Biochemist: An aspartate on one of the target's helices draws hydrogen bonds from three binder side chains. The target is a Deinococcus response regulator transcription factor, possibly just one domain: MDGIQTAAEVKRGWPGSGIRVPHATSPLTPRETEVLRLIADGQGNREIAEQLGMSVSTVKLHVQDILVKLRAADRTQAAVQALRRGLL

The starting binder is a nanobody, numbered sequentially like the target: QVKLEESGGGSVQAGGSLRLSCAASGHISSTYFMGWFRQVPGKEREGVARITRSGSLAWYADSVRDRFTISQDNAKNTVYLQMNSLKLEDTAIYYCTLGRYIAPANEADVDVWGQGTQVTVSS

Folding the sequences together gives this model.
Amino acid sequence: MDGIQTAAEVKRGWPGSGIRVPHATSPLTPRETEVLRLIADGQGNREIAEQLGMSVSTVKLHVQDILVKLRAADRTQAAVQALRRGLL
Amino acid sequence: QVKLEESGGGSVQAGGSLRLSCAASGHISSTYFMGWFRQVPGKEREGVARITRSGSLAWYADSVRDRFTISQDNAKNTVYLQMNSLKLEDTAIYYCTLGRYIAPANEADVDVWGQGTQVTVSS
């Protein structure tokens, strides 16, 4: 029932480490992709919440999950990874 | 400011189960992960499990994967640790923790500690 498949890949201080490589990537959901696109456009959580019709609290939960899935330390790194890896 | 209160510890025979609970008081920033560390007698405190605030992703130490399950109730600021198939080596003080990493390297990655609850597994 767990969302994270592997601790063997985890390195100290890496917030996104926990996705096992063969089956490890928990892909972004369609909703998370929408949120990530708006992050990459420079929108804040309030603007994202308004545009997607969700609460700011819900946006924050999505952001945390995105950071874990992308192994990003913050929103800026998530946006960079989205562009670098062609996730949008 | 944020306080973590553990419950559910106790004694159990090997092969048995226990469920730990941890309630947090106060606001918890979305940058934190709630989870569990433990201290086995004579050893350093080590990470056991952590979970995202949505409850969708979890990390487990290798020694407990497939036997322990972390879950959360974000509306109550509470996390649970279901411990099944307990072994003698699981005997430890279990601490609820907050930290900024889903998969902590060591206790230095913990920002807030609970007081701990004893789990004793006997044969």

Structural biologist: That aspartate is D65, and its partners are the binder's T52, S54 and S56 in CDR2. All structures here, and all verdicts on binding, are computed rather than measured.

Biochemist: Is binding better after L to I at position 57 and I to W at 102?

Structural biologist: Better, the prediction says. I57 keeps leucine's contacts with the target's V68 and K69 and adds D65. In CDR3, W102 reaches the target's P22 and V68, where isoleucine had no steady contact. The pose shifts, and either replacement could be responsible. Both carry forward.

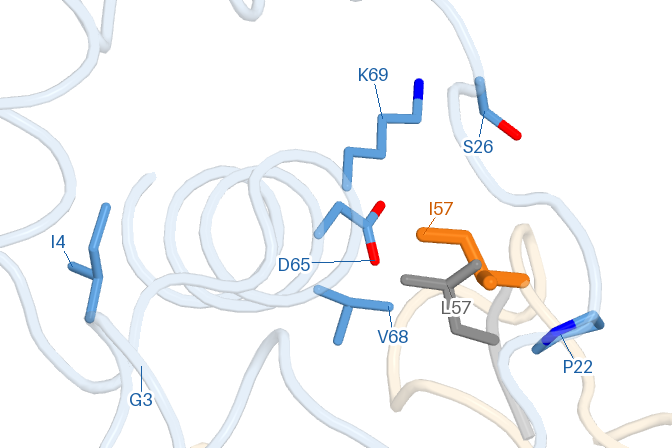
L to I at 57 near the target's D65, V68 and K69, with the old side chain gray, the new orange and target residues blue. Throughout, dashed lines are the polar contacts of just the one model drawn; only those that persist from model to model count as bonds in the text.

Biochemist: What do S to R at 54 and Y to L at 101 do?

Structural biologist: They greatly impair predicted binding, leaving no reliable pose. S54 bonded to the target's D65, and Y101 lay against its R12. Arginine complements aspartate's charge but may be too long here.

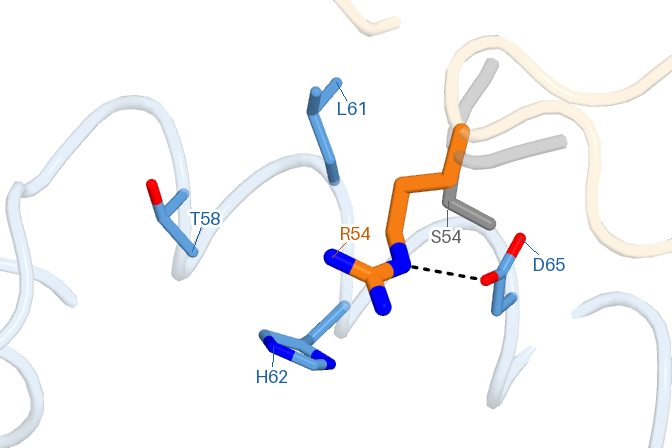
S to R at 54 near the target's L61 and D65.

Biochemist: Do F to S at 33 and R to Y at 53 weaken binding?

Structural biologist: Yes, severely in the model, and the binder can't be placed with confidence. Both original residues rested on the target's Q64, and F33 also covered V68, which little serine probably cannot do.

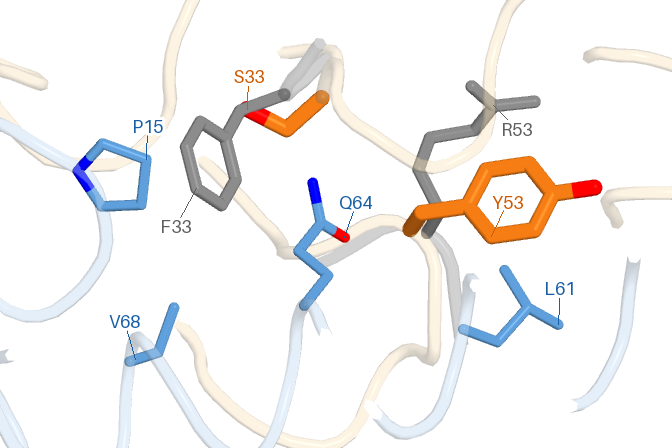
F to S at 33 and R to Y at 53, overlaid on the earlier pose near the target's Q64 and V68.

Biochemist: Would S to T at 30 with Y to H at 101 bind better or worse than the best design so far?

Structural biologist: Better, as computed, so both stay. In CDR1, T30 keeps serine's packing on the target's K60 and its backbone hydrogen bond to Q64. H101 gives up the target's R12, and the pose shifts. These contacts don't explain the gain.

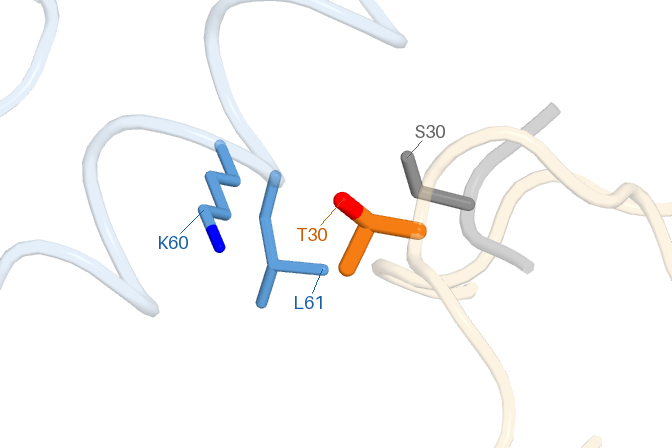
S to T at 30 near the target's K60 and L61.

Biochemist: Does binding survive T to L at 52, S to T at 56 and A to Y at 58?

Structural biologist: No, it's predicted to weaken drastically, with no dependable pose. A58 only grazed the target, but T52 and S56 both bonded to its D65, and leucine has no hydroxyl to offer.

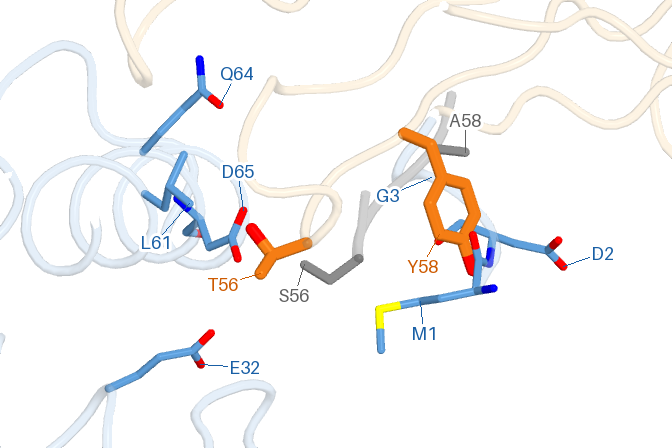
A to Y at 58 and S to T at 56, overlaid on the earlier pose near the target's G3 and D65.

Biochemist: How's binding affected by Y to F at 32 and S to A at 56?

Structural biologist: Very negatively, in the prediction, and the pose is different. F32 retains the backbone bond to the target's Q64, while A56 loses serine's bond and only brushes D65. That missing hydroxyl is the likelier cause.

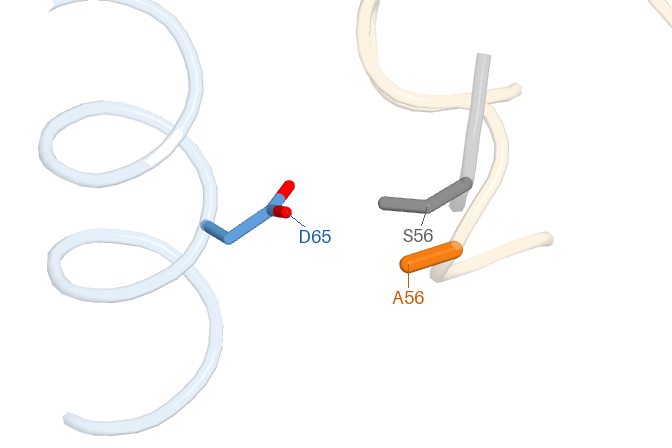
S to A at 56 beside the target's D65.

Biochemist: Is binding better after Y to W at 32, A to I at 103 and P to T at 104?

Structural biologist: No, it's predicted to be far worse, without a trustworthy pose. Only Y32 had a steady contact, through its backbone to the target's Q64, so the cause is unclear.

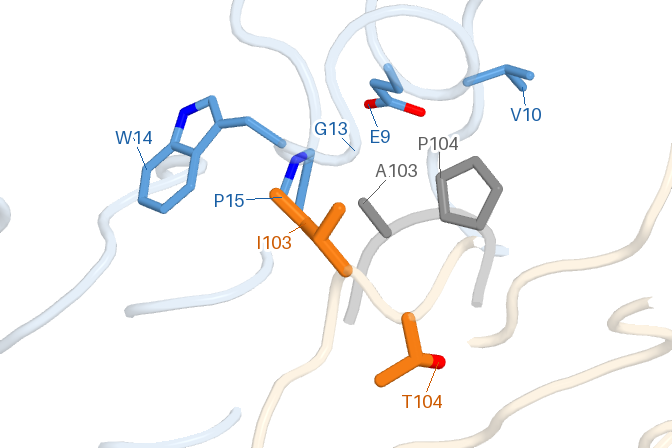
A to I at 103 and P to T at 104, overlaid on the earlier pose near the target's W14 and P15.

Biochemist: Explain what R to K at 100, A to Y at 103 and P to N at 104 do.

Structural biologist: They enhance modelled binding, and all three carry forward. The pose shifts. Unlike alanine, Y103 lies against the target's A24, V68 and R71, and hydrogen-bonds to V68's backbone. Positions 100 and 104 still lack steady contacts, so tyrosine plausibly drives the gain, though it isn't isolated.

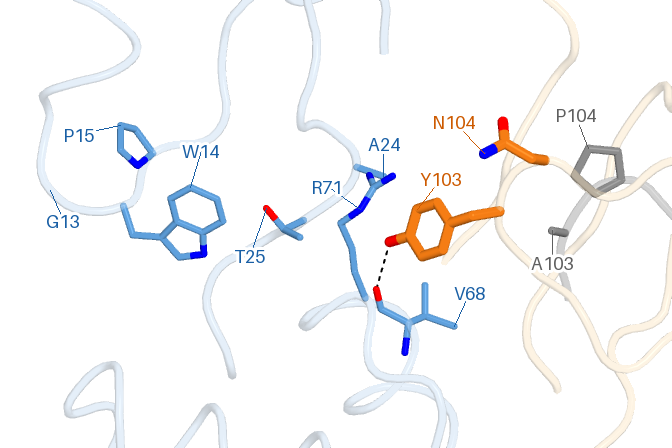
A to Y at 103 and P to N at 104 near the target's A24, V68 and R71.

Biochemist: Do S to T at 56 and Y to L at 103 weaken binding?

Structural biologist: Yes, by the prediction. T56 still bonds to the target's D65, but L103 keeps only R71 of tyrosine's partners. The binder's T52 picks up V68 as the pose shifts, apparently too little compensation.

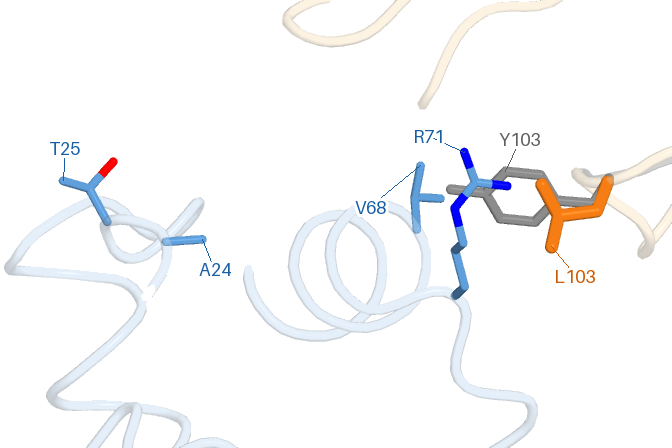
Y to L at 103 near the target's A24, V68 and R71.

Biochemist: Would T to I at 31 with Y to D at 32 bind better or worse?

Structural biologist: Far worse, as modelled, with no convincing pose. T31 skimmed the target's Q64, and Y32 bonded to it through the backbone. Trading a ring for a charge might unsettle CDR1.

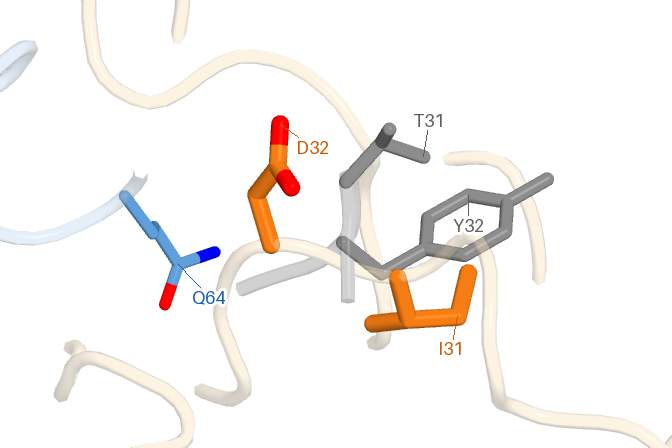
T to I at 31 and Y to D at 32, overlaid on the earlier pose near the target's Q64.

Biochemist: Does binding survive T to I at 52 and I to L at 57?

Structural biologist: No, predicted binding falls steeply and the pose becomes uncertain. Leucine at 57 packed on the target in the starting design, so I suspect I52, which lacks threonine's hydroxyl for the target's D65.

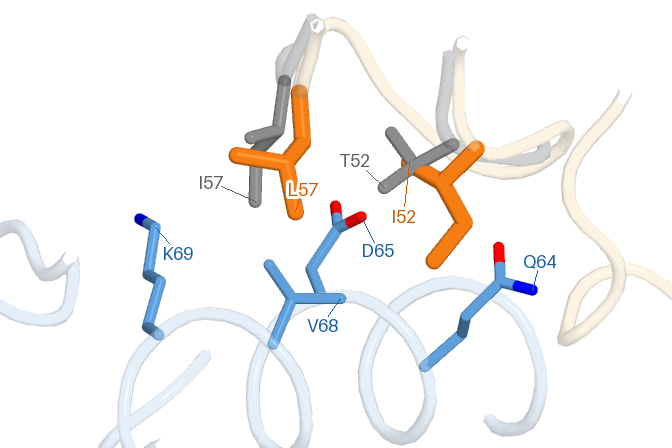
T to I at 52 and I to L at 57, overlaid on the earlier pose near the target's D65 and V68.

Biochemist: How's binding affected by T to D at 30, T to F at 31 and F to I at 33?

Structural biologist: It's computed to suffer badly. The binder sits differently, and all three positions lose their touch on the target, leaving them no hold on K60, Q64 or V68.

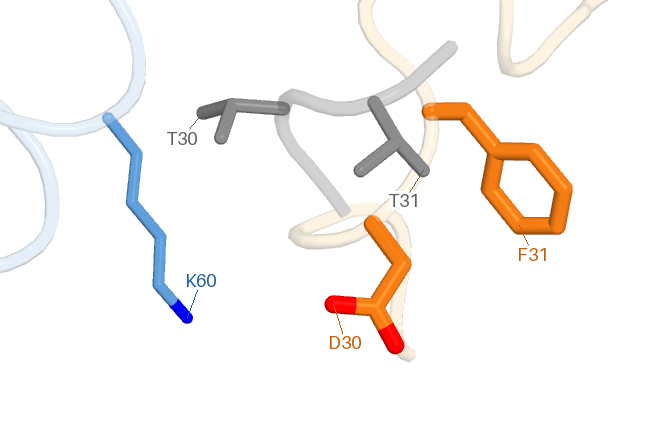
T to D at 30 and T to F at 31 near the target's K60, with the old binder overlaid on the new pose.

Biochemist: Is binding better after T to V at 52 and R to Y at 53?

Structural biologist: No, far worse in the model, with no credible pose. Valine mimics threonine's shape but cannot hydrogen-bond to the target's D65. Losing R53's packing on the target's Q64 may matter too.

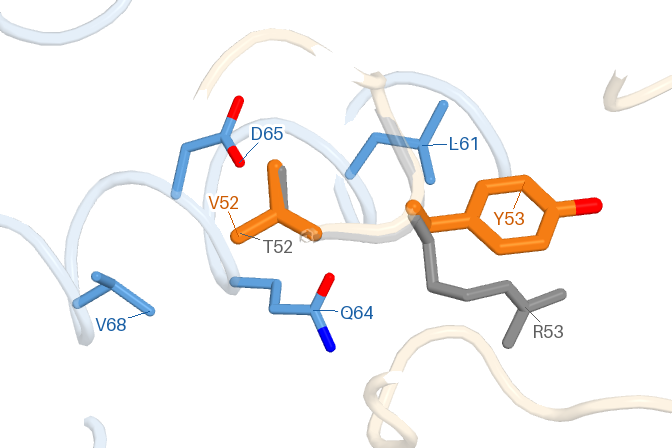
T to V at 52 and R to Y at 53, overlaid on the earlier pose near the target's Q64 and D65.

Biochemist: What do F to Y at 33 and Y to N at 103 do?

Structural biologist: They sharply impair predicted binding. Y33 still covers the target's Q64 and V68 in a shifted pose, but N103 merely grazes R71, suggesting tyrosine's lost packing and hydrogen bond are costly.

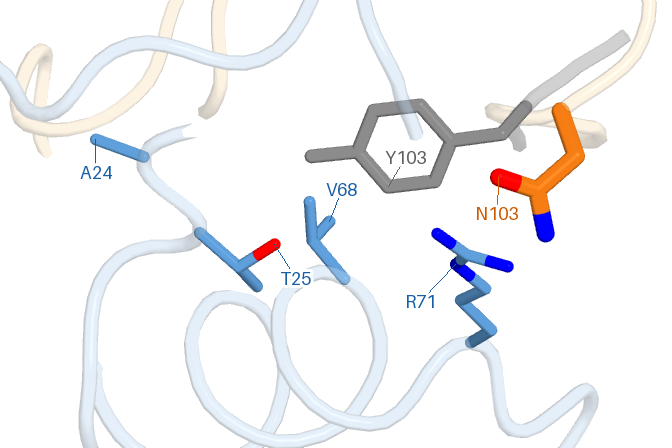
Y to N at 103 near the target's A24, V68 and R71.

Biochemist: Do T to F at 52 and Y to F at 103 weaken binding?

Structural biologist: Yes, greatly, as computed, and no pose is reliable. Both positions lose a hydroxyl, and they had bonded to the target's D65 and V68 backbone, respectively. I can't separate their effects.

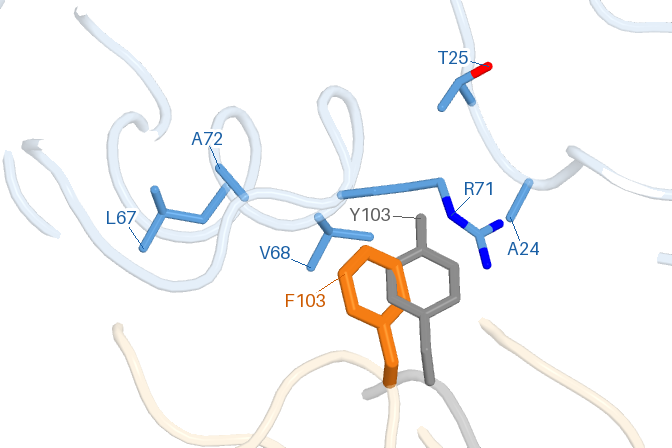
Y to F at 103, overlaid on the earlier pose near the target's V68 and R71.

Biochemist: Would F to I at 33, S to G at 54 and S to K at 56 bind better or worse?

Structural biologist: Far worse is the prediction, with the placement unresolved. This variant removes the ring on the target's Q64 and V68, plus two hydroxyls that held D65.

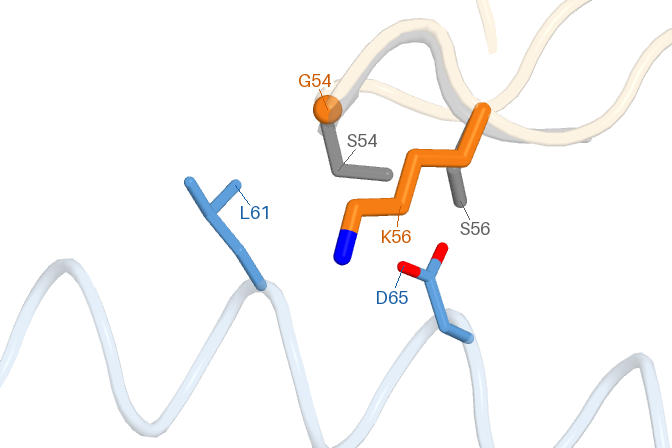
S to G at 54 and S to K at 56, overlaid on the earlier pose near the target's L61 and D65.

Biochemist: Does binding survive T to L at 30, S to R at 56 and Y to V at 103?

Structural biologist: No, it's expected to weaken. In a shifted pose, L30 adds the target's L61, R56 turns a hydrogen bond with D65 into a salt bridge, and T52 gains V68. But V103 loses all of tyrosine's contacts, which probably outweighs those additions.

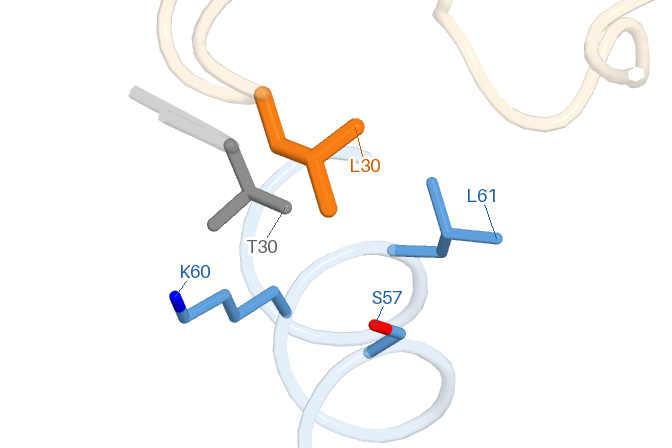
T to L at 30 near the target's K60 and L61.

Biochemist: Which design is best overall?

Structural biologist: The one carrying T30, I57, K100, H101, W102, Y103 and N104. It's predicted to bind far better than the start, with a confidently modelled interface: QVKLEESGGGSVQAGGSLRLSCAASGHISTTYFMGWFRQVPGKEREGVARITRSGSIAWYADSVRDRFTISQDNAKNTVYLQMNSLKLEDTAIYYCTLGKHWYNANEADVDVWGQGTQVTVSS

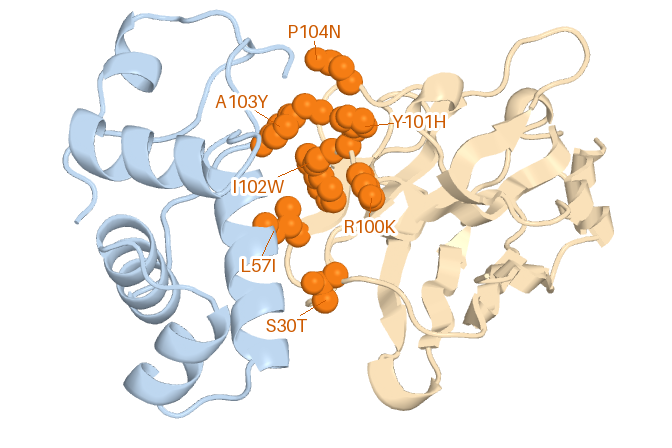
The final complex, with the target pale blue, the binder pale orange and side chains differing from the start as orange spheres.

Biochemist: So what does this target want?

Structural biologist: The predictions favor small hydroxyl side chains at binder positions 52, 54 and 56 around the target's D65. Its Q64 takes backbone hydrogen bonds from the binder's T30, Y32 and R53, with T30 also resting on K60. Its V68 suits hydrophobic and aromatic cover from the binder's F33, I57, W102 and Y103, that tyrosine also reaching the target's A24, R71 and V68 backbone.

They argue against nonpolar replacements at 52, long basic ones at 54 or 56, and losing the ring at 33 or 103. Every variant combines replacements, so each single preference remains an inference.